# Fitting a nanobody to an ArsR/SmtB family regulator

A surface that mixes carboxylates with aromatic rings and small nonpolar side chains poses a chemical problem: a binder has to cover the greasy parts without stripping water from charges that it cannot pair. The target here, an ArsR/SmtB family metalloregulator transcription factor from Oscillibacter sp., presented such a surface.

Target sequence: MIEQRQELNRVAGYFKVLSDCSRIRILTLLLNDEYCVNDLAACLGMSKSAVSHQLRILRSECLVKSHRVGKQVFYSISDTYVQETLTAGKKHILRYFGGGSNRNE

Starting nanobody (VHH): QVQLVESGGGVVQAGGSLRLSCAASGSDVYILSMAWYRQAPGNVRRLVAAIRVVSGTTNYEDSVRGRFTISRDNAENTVSLQMNSLKPEDTAIYYCNVRYFSRDEREVFESWGQGTQVTVSS

Co-folded model of the target and the binder:
């Protein structure tokens, strides 16, 4: 009972972190390649501080990981479960709302 | 939206070389990766080579590794495919593919070229 409640709270936290458009956009880019903060900020049209803040939140739930190359830190998706979750969500939305744009990414 | 202009296809003898080129243009877009696909008659479109813009990582279909080289011009958003030691099996329509982030629509999209024919005579 207590361990099952803690597991459910962790799962809810995971989806709470995913329930933000900026964080989903960052995750979608990271499915394509690894990026540093400067690249993500330039791509998204966001400030470096805003991107760093979002990455810290994503990292707290182990959705992204990082590694250092020289003075730069590059971010990537932690595992394939993140990709599967995003794909399942997109398939659900397309089934019920059917967009006219090319959203198969 | 990204527009693609392909060039460089044609007819060549087996063992010869061709260089395909694809220029990508668009306002308020960020190019993420560029690739070449090919489709032979009666077959599905298949990846030939891809390059990721930031990491520079390349990926090749096994049958072309060592013969084809994908490269990107840093200044022009142009991707090229140098095709050496061409074989009749390489005969296909070659398509440029670009994945990009649209700042206006705030989404990731793909664009495809119209295709350019490559024919390798024995």
């Amino acid at each position: 009972m207590i361990e099952q409640r803690q597991e459910l709270n962790r799962v809810a936290g995971y989806f709470k972190v995913l329930s933000d458009c900026s964080r989903i956009r960052i995750l979608t880019l990271l499915l394509n390649d690894e990026y540093c903060v400067n690249d993500l900020a330039a791509c998204l049209g966001m400030s470096k501080s805003a991107v760093s803040h979002q990455l810290r939140i994503l990292r707290s739930e182990c959705l992204v990981k990082s590694h250092r190359v020289g003075k730069q830190v590059f971010y990537s998706i932690s595992d394939t479960y993140v990709q599967e979750t995003l794909t399942a969500g997109k398939k659900h939305i397309l089934r019920y709302f059917g967009g006219g744009s090319n959203r198969n990414e | 939206q990204v527009q693609l202009v392909e060039s460089g296809g044609g007819v060549v003898q087996a063992g010869g070389s061709l260089r395909l080129s694809c220029a990508a243009s668009g306002s308020d877009v960020y190019i993420l990766s560029m690739a070449w696909y090919r489709q032979a008659p009666g077959n599905v479109r298949r990846l030939v080579a891809a390059i990721r813009v930031v990491s520079g990582t390349t990926n090749y279909e096994d049958s072309v590794r060592g013969r084809f080289t994908i490269s990107r011009d840093n200044a022009e958003n142009t991707v090229s495919l140098q095709m050496n030691s061409l074989k009749p099996e390489d005969t296909a329509i070659y398509y440029c593919n670009v994945r990009y982030f649209s700042r206006d629509e705030r989404e990731v999209f793909e664009s495809w070229g119209q295709g350019t024919q490559v024919t390798v005579s024995s």

Every contact and outcome below reflects what a structure prediction model computed, and none was measured. Residues are numbered sequentially along each chain, not by an antibody scheme. Each mutant was made from, and compared with, the working design, meaning the best one so far.

At the start, the binder's CDR1 loop laid Tyr30 against target Ala42 and Cys43, and Leu32 against target Leu29 and Asn32. CDR2 lay by target Asp33, Tyr35 and Asp39, while CDR3 set Phe101 against a patch that included target Leu29 and Cys43.

## 1. p.Val54Ser/p.Thr57Ile

With p.Val54Ser/p.Thr57Ile in CDR2, the modelled interface improved greatly. Binder Val54 had rested against target Tyr35 and Asp39, whereas serine hydrogen-bonded to Asp39. Binder Thr57 had lacked a stable partner, whereas isoleucine reached Val69, Gln72 and Phe74 on the target's strands.

The pose also shifted. Binder Tyr30 gained a hydrogen bond to target Asp39, binder Leu32 moved from target Leu29 and Asn32 to Tyr35, and binder Arg52 lost its bond to the target's Asn32 backbone. A hydroxyl plausibly suited the carboxylate, and a hydrocarbon the strands, but neither substitution was tested alone. Both were carried forward.

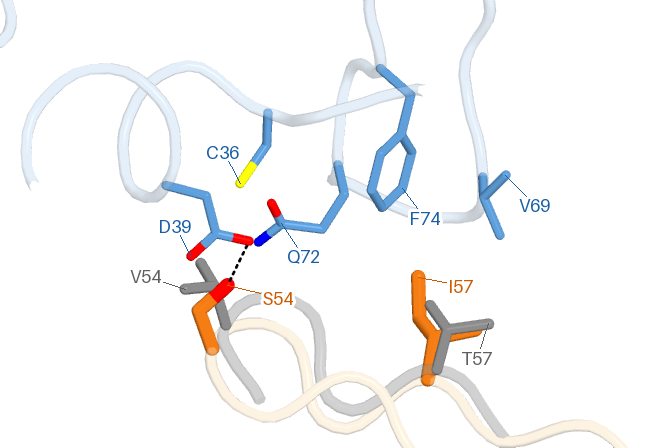
The p.Val54Ser/p.Thr57Ile sites, with the old binder laid onto the new pose, old side chains in gray, new ones in orange, and target Asp39, Val69, Gln72 and Phe74 in blue. Here and below, any dashes link polar atoms that lie close in one sampled model; some don't hold up in repeat predictions, and the text doesn't count them.

## 2. p.Leu32Pro

The modelled interface deteriorated sharply with p.Leu32Pro in CDR1. The leucine had touched target Tyr35, Asp39 and Cys43, and the mutant could not be placed reliably. Proline may have both removed that packing and distorted the loop.

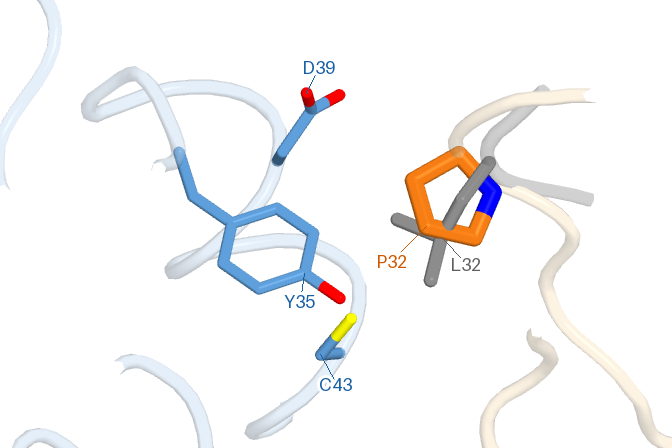
The p.Leu32Pro site with target Tyr35, Asp39 and Cys43.

## 3. p.Ser55Gln/p.Phe101Ile

Under p.Ser55Gln/p.Phe101Ile, in CDR2 and CDR3, the modelled interface deteriorated. Binder Ser55 had touched only target Gln72; glutamine added Cys36, Phe74 and a hydrogen bond to Asp39. Isoleucine at binder position 101 kept target Cys43 but exchanged Leu29 for Ala42. Elsewhere, binder Arg99 gained a bond to target Tyr35, while binder Tyr30 and Arg103 lost contacts with target Cys43 and Ala42, respectively. The gains apparently did not repay the losses.

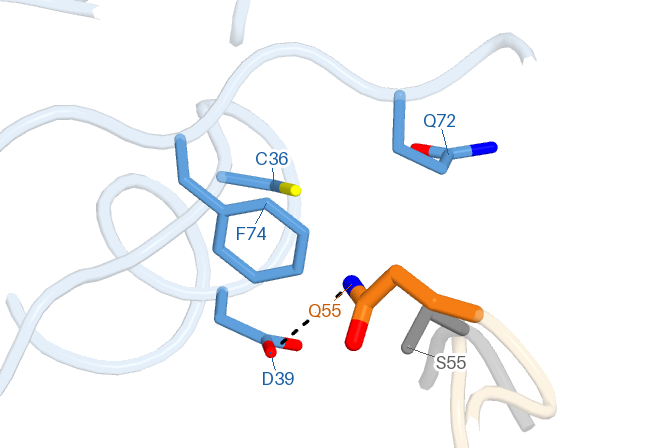
The p.Ser55Gln site with target Cys36, Asp39, Gln72 and Phe74.

## 4. p.Ser55Met/p.Ile57Val

The CDR2 pair p.Ser55Met/p.Ile57Val made the modelled interface deteriorate. Methionine, like serine, met only target Gln72. Valine, one carbon smaller than isoleucine, lost target Gln72 and merely grazed Val69 and Phe74. Either the thinner packing or the added bulk at binder position 55 could have been responsible.

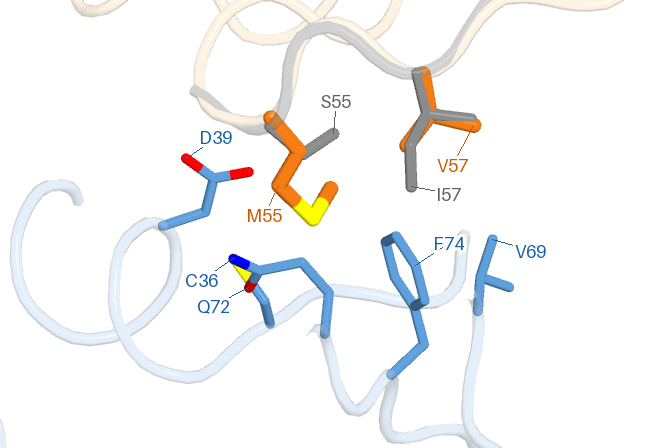
The p.Ser55Met/p.Ile57Val sites with target Val69, Gln72 and Phe74.

## 5. p.Arg52Lys/p.Ile57Asn

With p.Arg52Lys/p.Ile57Asn, also in CDR2, the modelled interface deteriorated. Lysine preserved arginine's salt bridge to target Asp33 and its contact with Phe74, but not its hydrogen bond to the Glu34 backbone. Asparagine retained only target Phe74 of isoleucine's three partners. Arginine's branched head can bond in more directions than lysine's amine, and an amide covers nonpolar surface poorly, so both substitutions may have cost something.

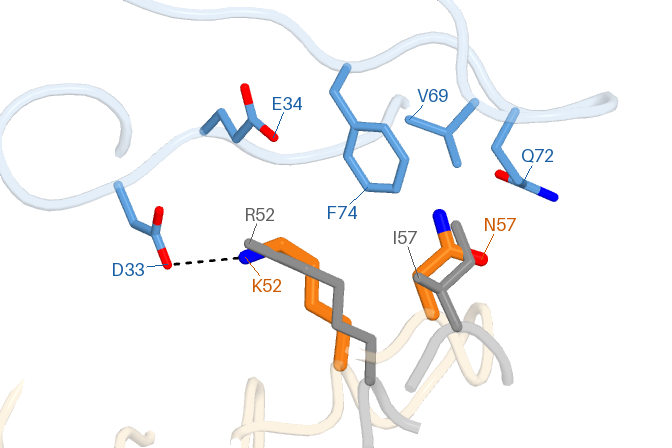
The p.Arg52Lys/p.Ile57Asn sites with target Asp33, Glu34, Val69, Gln72 and Phe74.

## 6. p.Val53Ile

The modelled interface improved with p.Val53Ile in CDR2. Neither side chain made a lasting contact with the target, so contacts did not explain the gain; an effect on loop shape was one possibility. This mutant became the working design.

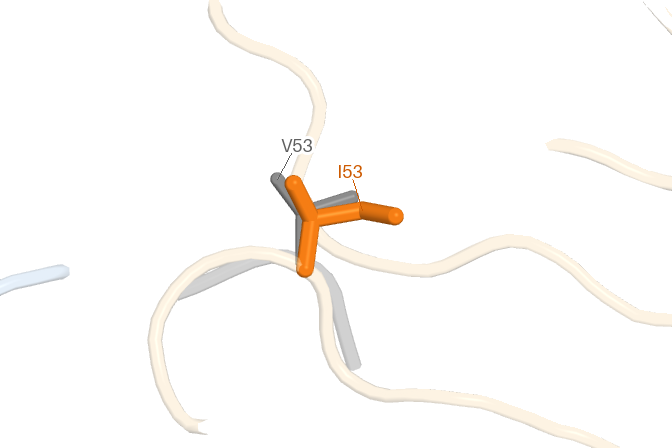
The p.Val53Ile site, with no target residue near enough to draw.

## 7. p.Tyr30Lys/p.Val108Ala

After p.Tyr30Lys/p.Val108Ala, in CDR1 and CDR3, the modelled interface deteriorated severely. The tyrosine had hydrogen-bonded to target Asp39 while covering Ala42 and Cys43, and the valine had leaned on target Asn32. No dependable pose emerged. Although lysine can pair with aspartate, it offers no flat ring to lay along a helix, which may have contributed.

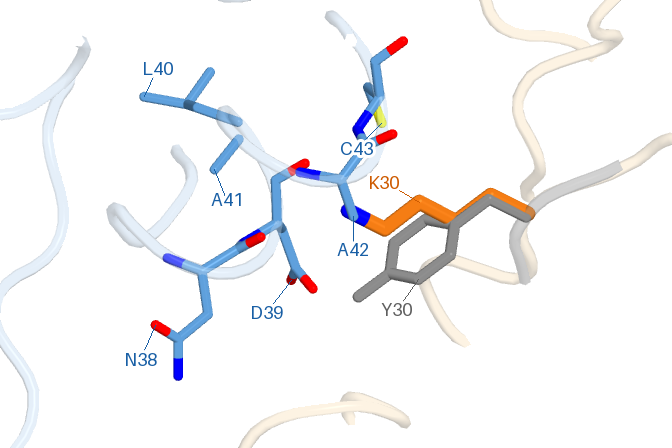
The p.Tyr30Lys site, laid onto the earlier design's pose, with target Asp39, Ala42 and Cys43.

## 8. p.Arg99Lys/p.Val108Met

The CDR3 pair p.Arg99Lys/p.Val108Met left the modelled interface essentially unchanged. The arginine had made a hydrogen bond to target Asn32 and a salt bridge to Asp33, and lysine held neither. Methionine kept valine's contact with target Asn32 and added Leu29 and Tyr35. Loss and gain may have cancelled, and the mutant was not kept.

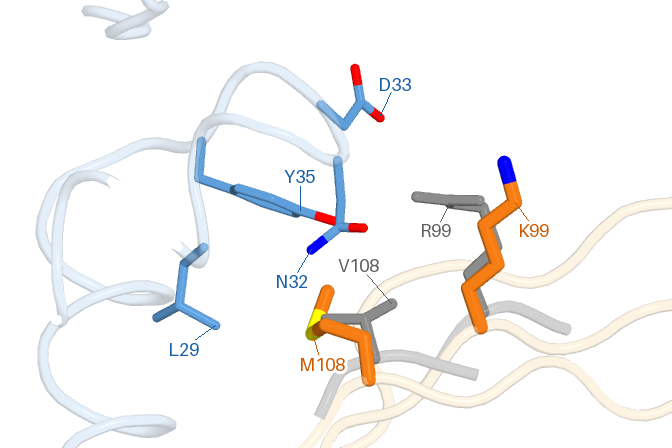
The p.Arg99Lys/p.Val108Met sites with target Leu29, Asn32, Asp33 and Tyr35.

## 9. p.Arg99Lys/p.Arg103Phe

With p.Arg99Lys/p.Arg103Phe in CDR3, the modelled interface improved. This time lysine retained the salt bridge to target Asp33, losing only the bond to Asn32. At binder position 103, a hydrogen bond to the target's Ala42 backbone gave way to packing against Cys43. A ring may have suited that nonpolar spot better than a charge, though its contribution was not isolated. Both substitutions entered the working design.

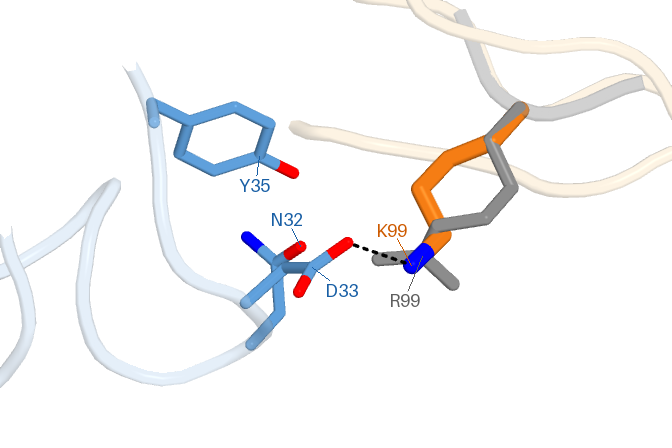
The p.Arg99Lys site with target Asn32, Asp33 and Tyr35.

## 10. p.Phe101Pro

The CDR3 substitution p.Phe101Pro caused the modelled interface to deteriorate steeply. Phenylalanine had spanned target Leu29 and Cys43, but proline reached only Cys43. Binder Tyr30, Leu32 and Lys99 also lost their respective contacts with target Cys43, Tyr35 and Asp33, suggesting that the missing ring or the constrained backbone unsettled the wider interface.

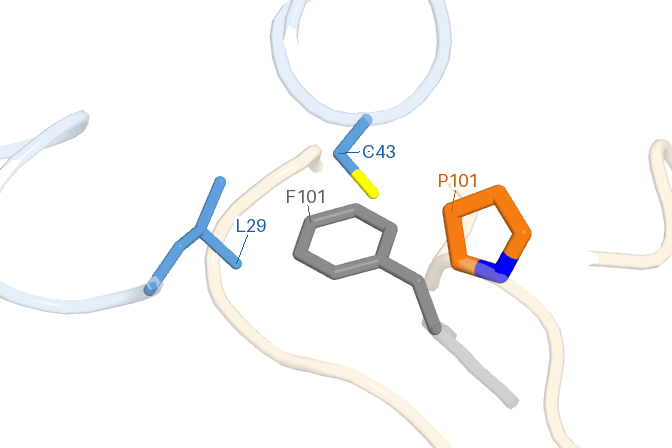
The p.Phe101Pro site with target Leu29 and Cys43.

## 11. p.Tyr30Ile/p.Phe103Met

The modelled interface deteriorated with p.Tyr30Ile/p.Phe103Met, in CDR1 and CDR3. Isoleucine still covered target Ala42 and Cys43 but lost tyrosine's packing and hydrogen bond with Asp39. Methionine did not sustain phenylalanine's contact with target Cys43. Nonpolar character alone seemed insufficient at one or both positions.

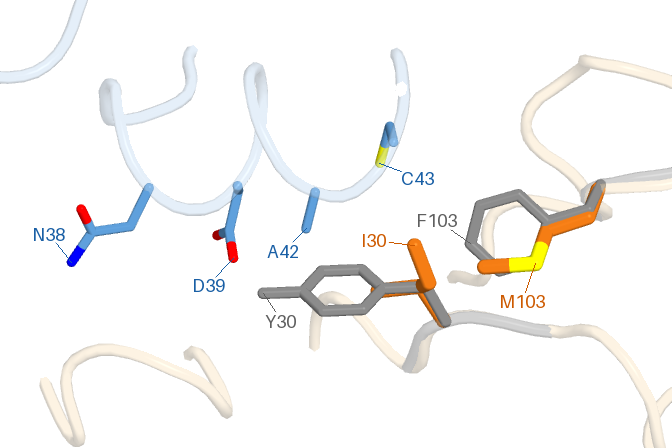
The p.Tyr30Ile/p.Phe103Met sites with target Asp39, Ala42 and Cys43.

## 12. p.Ile57Val/p.Phe101Leu

With p.Ile57Val/p.Phe101Leu, in CDR2 and CDR3, the modelled interface deteriorated greatly. Here valine kept all three of isoleucine's partners on the target's strands. Leucine held target Cys43 but lost Leu29, and binder Val108 came away from target Asn32. The contacts pointed toward the missing ring, without ruling out a cost from valine.

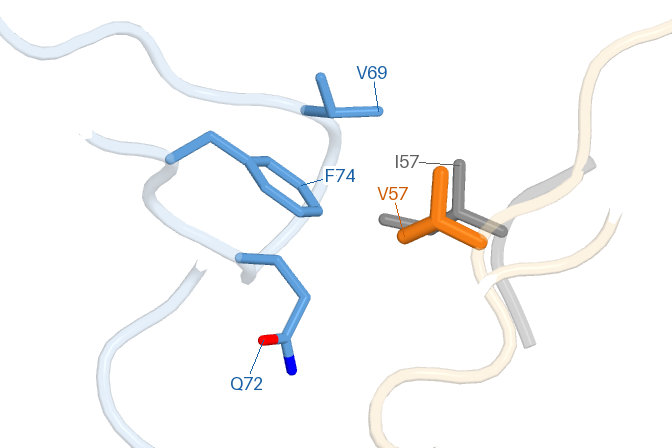
The p.Ile57Val site with target Val69, Gln72 and Phe74.

## 13. p.Tyr30Lys/p.Leu32Lys

In the CDR1 mutant p.Tyr30Lys/p.Leu32Lys, the modelled interface deteriorated drastically. The original pair had covered target Tyr35, Asp39, Ala42 and Cys43, whereas the mutant's position was left uncertain. Despite the target's nearby acids, two flexible, charged side chains were probably poor replacements for that packing.

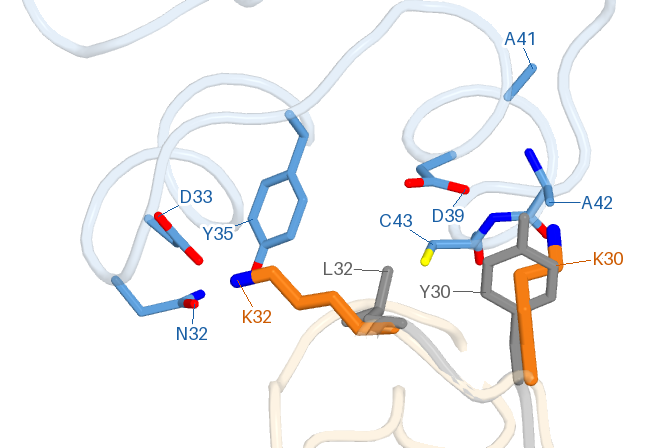
The p.Tyr30Lys/p.Leu32Lys sites, laid onto the earlier design's pose, with target Tyr35, Asp39, Ala42 and Cys43.

## 14. p.Leu32Met

On introducing p.Leu32Met into CDR1, the modelled interface deteriorated. Methionine kept leucine's contact with target Tyr35 but traded Asp39 for Cys43. Since both side chains are nonpolar, leucine's compact, branched shape probably mattered.

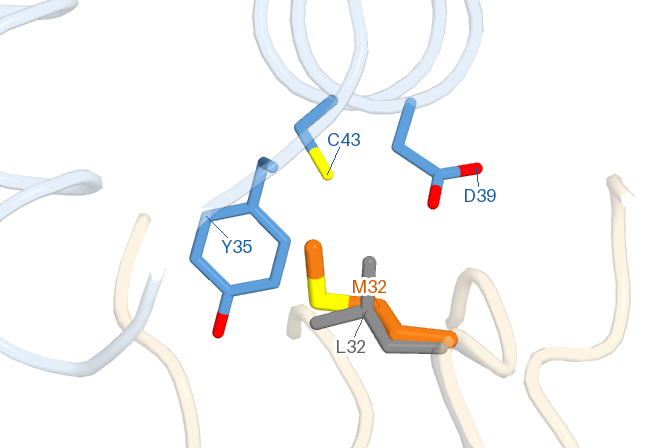
The p.Leu32Met site with target Tyr35, Asp39 and Cys43.

## 15. p.Ser55Phe

The modelled interface deteriorated with p.Ser55Phe in CDR2. The ring kept serine's contact with target Gln72 and added Cys36 and Asn38, while binder Arg52 gained a salt bridge to target Glu34. These gains did not explain the result. Crowding was a possible cause, consistent with the earlier mutants carrying glutamine or methionine here.

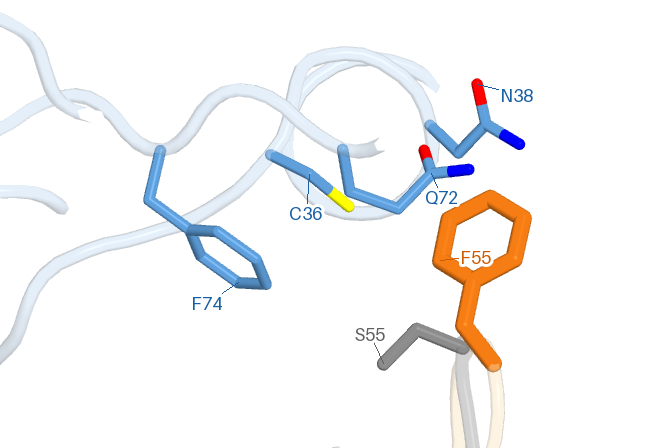
The p.Ser55Phe site with target Cys36, Asn38 and Gln72.

## 16. p.Phe101Tyr

With p.Phe101Tyr in CDR3, the modelled interface stayed about the same. Tyrosine spanned target Leu29 and Cys43 as phenylalanine had, suggesting that the ring did the work and the hydroxyl added little. The working design retained phenylalanine.

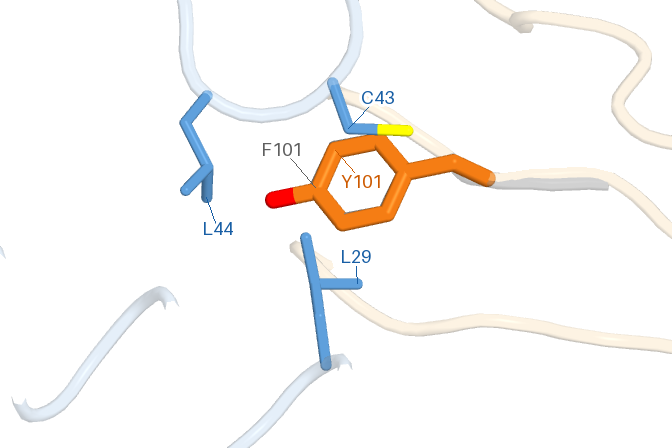
The p.Phe101Tyr site with target Leu29, Cys43 and Leu44.

## 17. p.Tyr30Val/p.Val108His

The pair p.Tyr30Val/p.Val108His, in CDR1 and CDR3, made the modelled interface deteriorate sharply. The old residues had engaged target Asp39, Ala42, Cys43 and Asn32, but the mutant gave no trustworthy pose for comparison. Valine lacks tyrosine's reach and hydroxyl, and histidine may have fitted poorly beside target Asn32; their effects could not be separated.

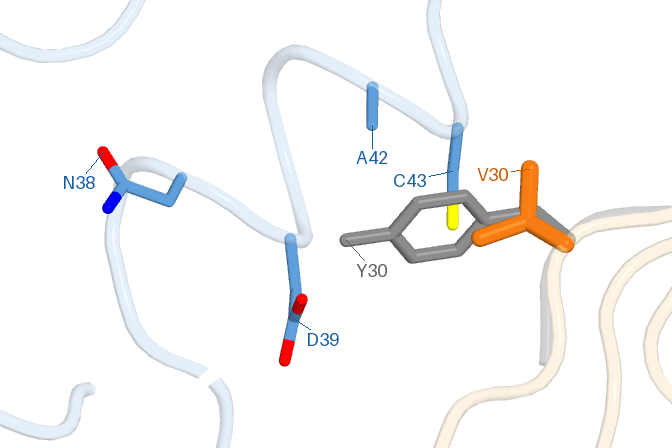
The p.Tyr30Val site, laid onto the earlier design's pose, with target Asp39, Ala42 and Cys43.

## The final design and what the target wants

Mutant 9 was the best overall, carrying p.Val53Ile/p.Val54Ser/p.Thr57Ile/p.Arg99Lys/p.Arg103Phe. Its interface was confidently predicted and greatly improved over the start.

Final sequence: QVQLVESGGGVVQAGGSLRLSCAASGSDVYILSMAWYRQAPGNVRRLVAAIRISSGITNYEDSVRGRFTISRDNAENTVSLQMNSLKPEDTAIYYCNVKYFSFDEREVFESWGQGTQVTVSS

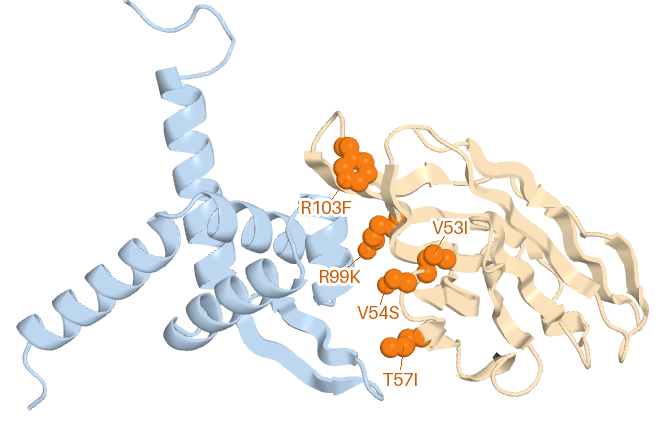
The final complex, with the target in pale blue, the binder in pale orange and side chains that differ from the start as orange spheres.

Over the target's helices and Tyr35, the predictions favored well-fitted packing: tyrosine at binder position 30, leucine at 32, and phenylalanine or tyrosine at 101 to span target Leu29 and Cys43. Paired substitutions also supported binder Ile57 against the strands and Phe103 against target Cys43. Binder Ile53 helped without a steady contact.

In the favored design, the target's acids had specific partners. Target Asp39 took hydrogen bonds from binder Tyr30 and Ser54, and target Asp33 took salt bridges from binder Arg52 and Lys99.

The predictions disfavored proline at binder positions 32 and 101, methionine at 32, and bulk at 55. Mutants that replaced binder Tyr30, shortened Ile57 or put an aliphatic chain at 101 also fared worse, though each carried a second substitution. Extra contacts alone did not reliably improve the modelled interface.